# Side-chain changes in a minibinder for nitrogen regulation protein NR

The target is nitrogen regulation protein NR from Fulvivirga.

Target sequence: MNLLNNIKIVIAEDDQFYAESLKKHIKNNLVNGDSNLSFDIRHYSSAKECLNNIEKGTDIMLLDYYLEDSSGQMPYSGTELLKIINSFCEDCKVIIISGQKDQDIAIQLFQIGIYEYIVKDEDTMVRLSATLRRAIRDKILDHYI

Starting binder sequence: MESLAEKVKRIVRKAGKKVLKAAKKEAKKAKTKKEKEAVKTAVYYVLFALRNAVDKFLENNPEISEEEQEEVRKTVRKTADEITDKVEEALQ

Backbone model:
Amino acid sequence: MNLLNNIKIVIAEDDQFYAESLKKHIKNNLVNGDSNLSFDIRHYSSAKECLNNIEKGTDIMLLDYYLEDSSGQMPYSGTELLKIINSFCEDCKVIIISGQKDQDIAIQLFQIGIYEYIVKDEDTMVRLSATLRRAIRDKILDHYI
Amino acid sequence: MESLAEKVKRIVRKAGKKVLKAAKKEAKKAKTKKEKEAVKTAVYYVLFALRNAVDKFLENNPEISEEEQEEVRKTVRKTADEITDKVEEALQ
């Protein structure tokens, strides 16, 4: 019998302080919510580092995907690569974190099947906690069906 | 008859061609340094997702021998290296 008792989460974020706050928030909120699961939370400062790491079996990917420049403008409109990411991730939940606030972008990401899109703002940590609890529950349900 | 490992390697190569096609399309749109870095970042994330999907598949199919698993992982690495090289060229 294969029991799901360890959840592997990758955080891809180039801001080390923000990544540390994400990791601490996740630990504080997930550990208190479920005593039957352990969590392996890994942080990588770049997408290249994510690709080159030797860890296997990531269950939840939290990706800081750049969809806009510092002025809030979309540097390019392409979501073609995000569509491809989602097509690979049947056994992994992909959560995009981004500074992009354009509601049409969020709708487009949901339409292509990205598990969740979170805007970087004052409420990010609250939304992240809720999203992660749902993603973990869904992973557990998917594992036992 | 094609083994499960050979089927996975073929699927990885096919997926790689799809990634490269999309990446080249995005690379043509990228004008600024920031836009070019965004394309590279997205390509790395796609390749990470591809590698992870393969890793998960191998975990779920332990009847594939260790030798065959390494052949599949090597195919993933080779595919990823070829794509990153070609994307760098397209962004020049």

All structures and changes in binding described here come from computation, not from measurement.

## 1. E35H + A80T

Binder E35, in helix 2, rests against target P75, while binder A80, in helix 3, only grazes target L51. As far as predicted binding goes, the pair of changes is beneficial, and the variant becomes the parent sequence. H35 meets target M74, T80 remains peripheral, and binder A38 gains a backbone hydrogen bond to target Y65. A largely uncharged ring may suit this nonpolar stretch of loop better than a carboxylate, but neither change can be credited alone.

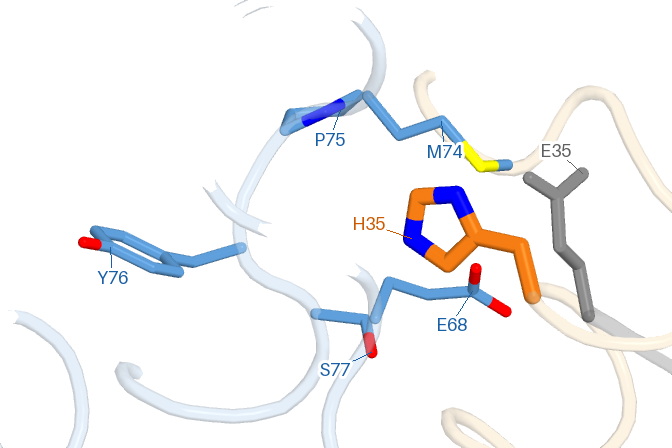
E35H near target M74, P75 and Y76, with the old side chain in gray, the new one in orange and target residues in blue. Each close-up shows one of several predicted models, with close polar atoms joined by dashes; the text counts only contacts that most of the models share.

## 2. N52H

Binder N52, in helix 2, touches target I54, G57, T58 and M61 and hydrogen-bonds to the T58 backbone. Introducing N52H decreases the predicted affinity, so the parent stays. Histidine keeps the hydrogen bond but loses target I54, and binder K56 and E59 both lose target G57. The ring probably fits this loop less closely than the compact amide.

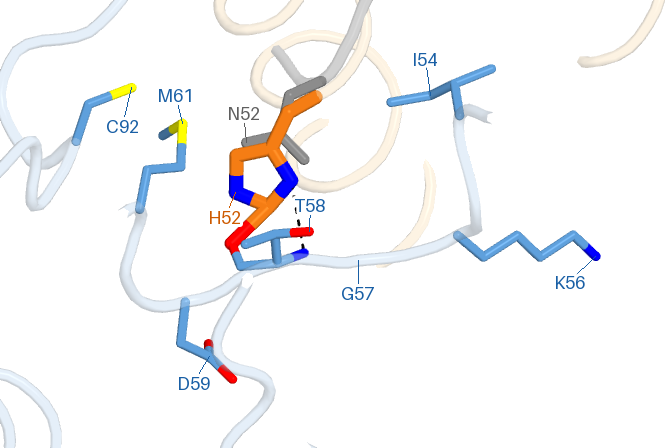
N52H beside target I54, G57, T58 and M61.

## 3. A53Y

Binder A53, in helix 2, contacts target F88. For the A53Y variant, modelled binding improves, and it becomes the parent sequence. Tyrosine also meets F88, and binder I11, A38 and V46 gain target F88, L67 and L82, respectively. An aromatic ring likely covers the phenylalanine better than a methyl group, enough to outweigh a lost salt bridge between binder K56 and target D91.

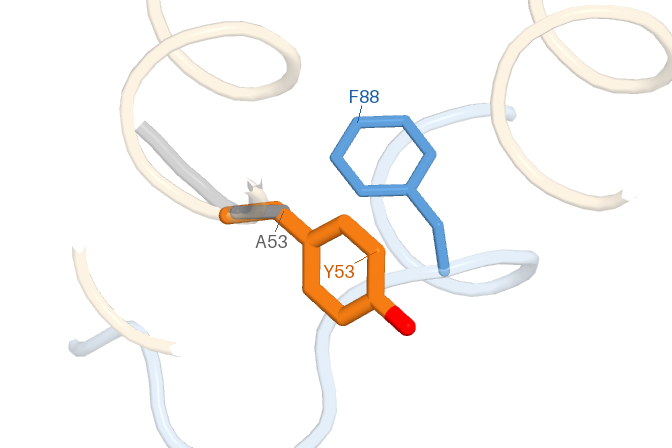
A53Y next to target F88.

## 4. I11V + T41S

Binder I11, in helix 1, touches target F88, and binder T41, in helix 2, touches target Y65. This form is predicted to perform worse than the parent and is set aside. Both residues keep their partners, though binder A38 loses target L67. Each change removes a carbon beside an aromatic ring, which may loosen the fit; their separate effects are unknown.

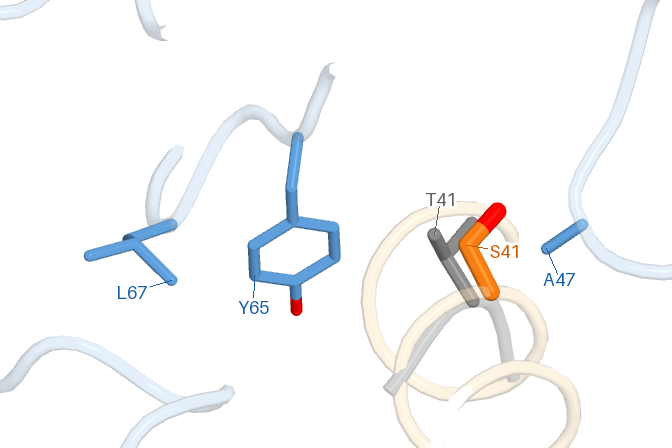
T41S with target A47, Y65 and L67.

## 5. E26D + E59V

Binder E26, in helix 1, lies against target Y76, and binder E59, in helix 2, hydrogen-bonds to the backbone of target G57. For predicted binding, the combination is strongly detrimental, and the parent is kept. The binder docks differently, with D26 hydrogen-bonding to target H143 and Y144 and V59 lacking a consistent partner. Aspartate has less reach and valine no polar group, so either could undermine the original arrangement.

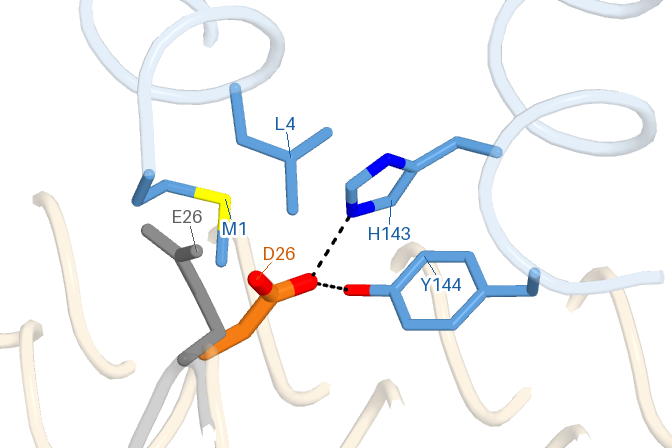
E26D near target H143 and Y144, with the parent superimposed on the variant.

## 6. Y45L

Binder Y45, in helix 2, sits among target A12, A47, L63, D64 and Y65 and hydrogen-bonds to the D64 backbone. Introducing Y45L sharply lowers the computed affinity, and the change is dropped. Leucine instead meets target M61, I85 and V94, and binder A38 loses target Y76. The pocket appears to need tyrosine's long ring and hydroxyl, neither of which leucine supplies.

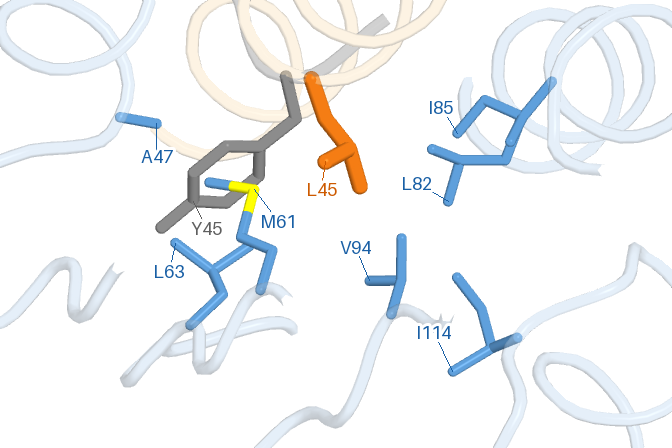
Y45L among target M61, L63, I85 and V94.

## 7. A23W + A49I

Binder A23, in helix 1, brushes target L81, while binder A49, in helix 2, nestles against target I85 and F88. For this variant, predicted binding deteriorates greatly, leaving the parent in place. The binder cannot be positioned reliably on the target, so no new contacts can be read. Crowding is plausible, since both alanines become much larger, but it cannot be assigned to either.

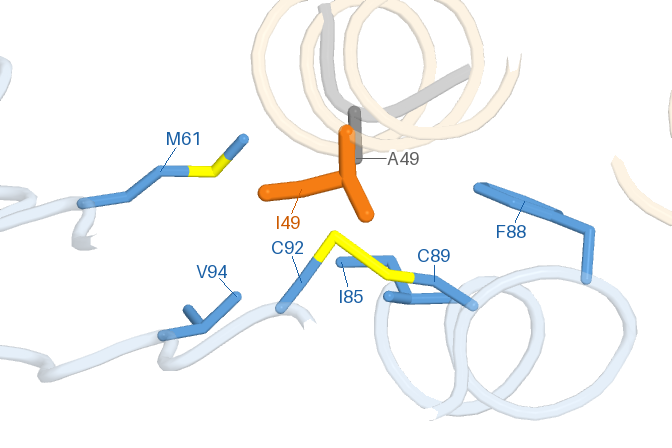
A49I near target I85 and F88, with the variant overlaid in the parent's position.

## 8. E26Y + L47I

Binder E26 contacts target Y76, and binder L47, in helix 2, contacts target L51. Against the target, this form is expected to perform far worse than the parent and is not retained. Y26 extends its contacts to target S77 and E80, and I47 keeps L51. However, the binder shifts, and its K18 and A22 lose target I84 and L81. The added ring or isoleucine's branching near the backbone may disturb how the helices sit.

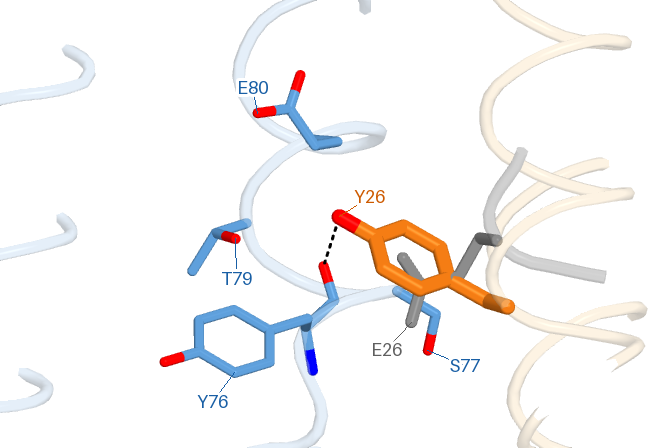
E26Y beside target Y76, S77 and E80.

## 9. Y45I

This change returns to binder Y45, which spans the pocket from target A12 to Y65. In terms of modelled binding, Y45I is highly detrimental, and tyrosine stays. Isoleucine touches target L63, Y65 and L82 but gives up A12, A47 and the hydrogen bond to D64. Together with Y45L, this suggests that hydrophobicity alone is insufficient here.

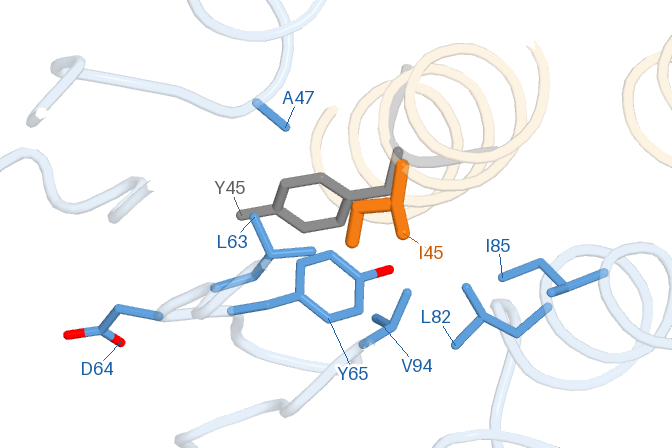
Y45I among target L63, D64, Y65 and L82.

## 10. A49L

Binder A49 presents its methyl group to target I85 and F88. Introducing A49L greatly reduces the predicted affinity, so the parent is unchanged. Leucine trades target F88 for V94, and binder A38 loses both target L67 and its hydrogen bond to target Y65. The helix seemingly lies too close to the target to accommodate a larger side chain, which would also fit the result with A23W + A49I.

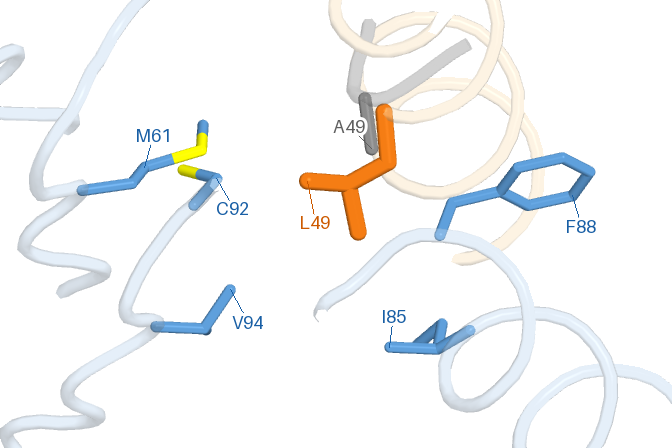
A49L near target I85, F88 and V94.

## 11. V39T + L47V

Binder V39, in helix 2, leans on target Y76, and binder L47 on target L51. For this variant, computed binding deteriorates markedly, and neither change is kept. T39 leaves Y76 and only skims target L81, while V47 still reaches L51. Binder E26 and H35 lose target Y76 and P75, respectively. A hydroxyl on this nonpolar face, a shorter residue at 47, or both may be responsible.

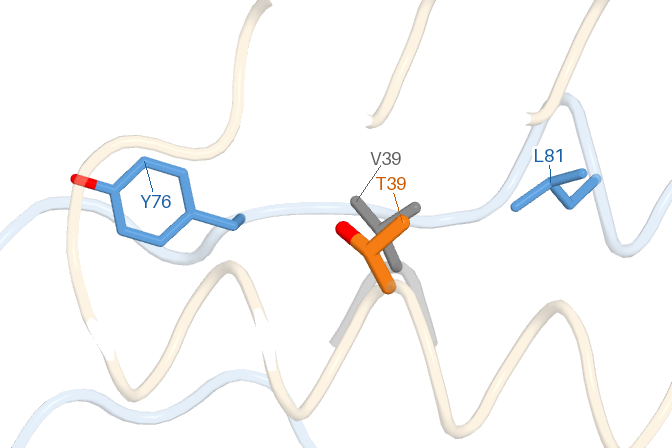
V39T with target Y76 and L81.

## 12. L50H

Binder L50, in helix 2, is one of the residues surrounding target F88. The L50H form is predicted to perform much worse than the parent and is discarded. Histidine still touches F88, but binder I11 no longer does, and a regained salt bridge between binder K56 and target D91 does not compensate. A polar imidazole is probably costly to bury in this hydrophobic cluster.

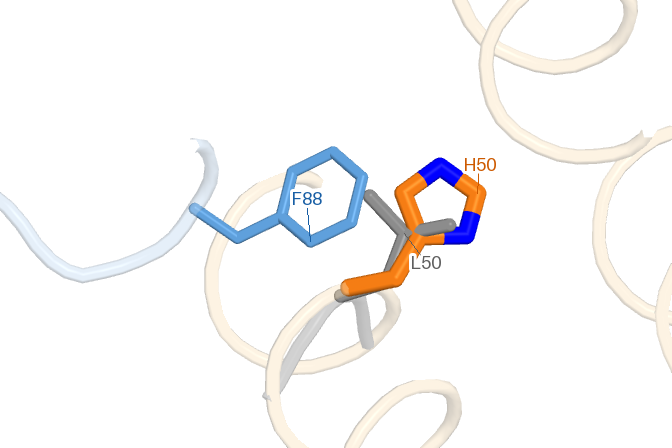
L50H next to target F88.

## 13. A38D + Y53V

Binder A38, in helix 2, touches target L67 and Y76 and forms a backbone hydrogen bond to target Y65; binder Y53 contacts target F88. For expected binding, the pair is very detrimental, and the parent stands. D38 keeps the hydrogen bond but loses L67 and Y76. V53 meets target F88 and C89, while binder I11 and A15 lose F88. Placing charge against nonpolar residues and removing the ring at 53 could both contribute.

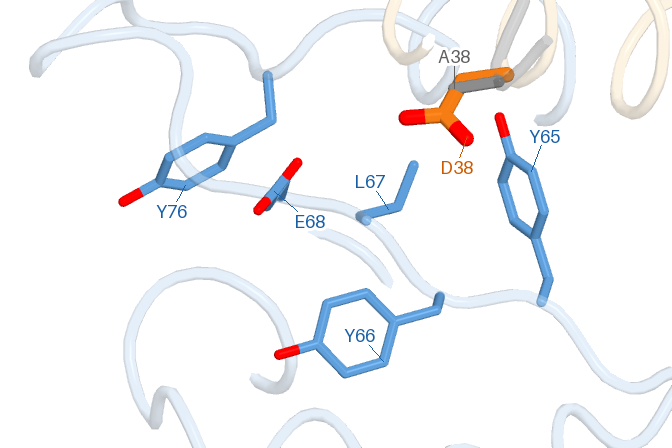
A38D beside target Y65, L67 and Y76.

## 14. A42R

Binder A42, in helix 2, is tucked between target Y65 and L81. Introducing A42R causes a large fall in predicted affinity, so alanine remains. The binder moves to another site, where R42 contacts target N5 and N36. The original niche likely has no room for a long, charged side chain.

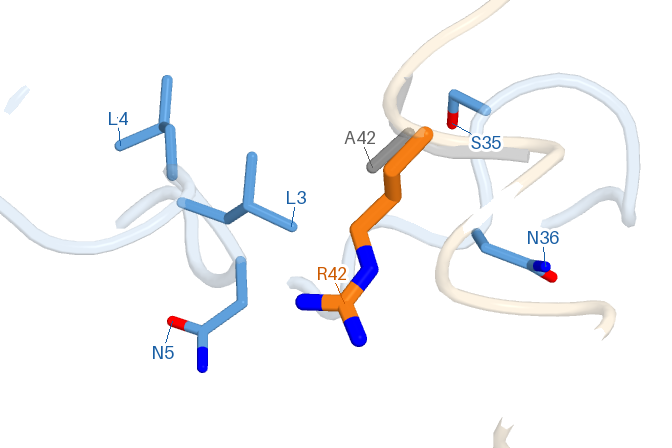
A42R near target N5 and N36, with the parent superimposed on the variant.

## 15. V19I + Y45L

Binder V19, in helix 1, touches target I84, while binder Y45 occupies the pocket beside target L63 and D64. For this variant, modelled binding deteriorates severely, and the parent is retained. I19 keeps I84, and L45 meets target M61, L63 and I85 without the hydrogen bond to D64. Y45L alone already carries a large predicted penalty; V19I does not rescue it, and its own effect is unresolved.

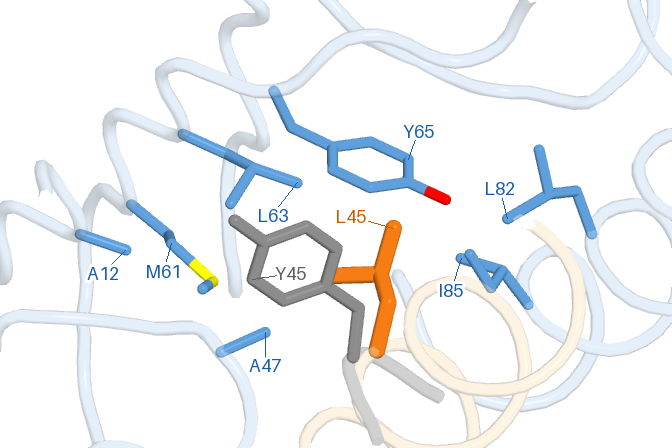
Y45L, in the variant that also carries V19I, among target M61, L63 and I85.

## 16. Y44H + N52K

Binder Y44, in helix 2, lies across target A47 and K48, and binder N52 fits against the target loop around T58. This form is computed to perform far worse than the parent and is not adopted. No dependable docking arrangement emerges, so contacts cannot explain the result. Histidine offers less nonpolar surface than tyrosine, and lysine may fit poorly where the amide sat, but the two effects are not separated.

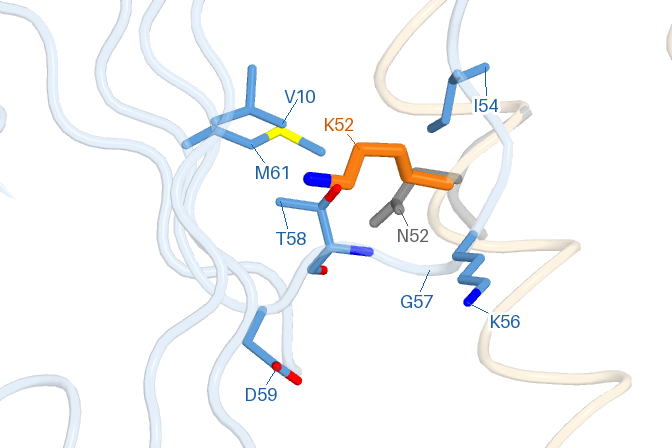
N52K near target I54, G57, T58 and M61, with the variant overlaid in the parent's position.

## The resulting design

The best design carries E35H + A53Y + A80T. It is predicted to bind far better than the starting binder, and its interface is modelled with confidence.

Final binder sequence: MESLAEKVKRIVRKAGKKVLKAAKKEAKKAKTKKHKEAVKTAVYYVLFALRNYVDKFLENNPEISEEEQEEVRKTVRKTTDEITDKVEEALQ

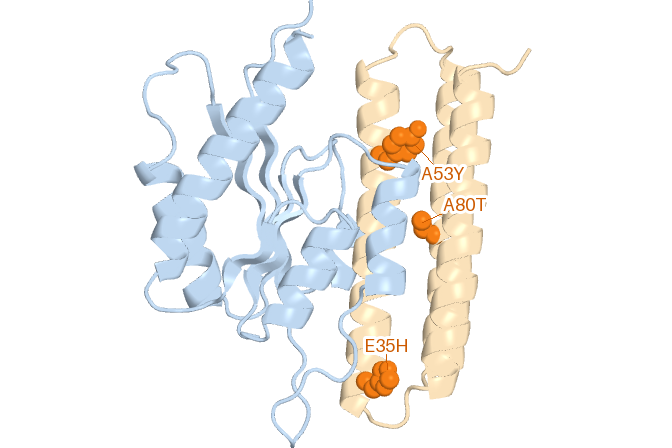
The final complex, with the target in pale blue, the binder in pale orange and the side chains that differ from the start as orange spheres.

## What the target asks of a binder

The predictions favor a largely hydrophobic face on binder helix 2, supported by helix 1. Binder position 45 is best served by tyrosine, which fills a pocket and hydrogen-bonds to the backbone of target D64. Alanine is favored at binder positions 42 and 49, close against target Y65, L81, I85 and F88. Around F88, the models prefer leucine at binder position 50 and tyrosine at 53, while asparagine at 52 suits the loop at target T58.

Binder V46 and F48 make broad nonpolar contacts but were never varied. Evidence for keeping binder I11, E26, A38, V39, T41, Y44, L47 and E59, and for choosing H35 and T80, comes only from paired changes.

The predictions argue against leucine or isoleucine at binder position 45, bulk at 42 or 49, and polar or charged side chains within the hydrophobic core of the interface. They favor added size where it appears to complement the target without unseating the helix, as tyrosine does at 53.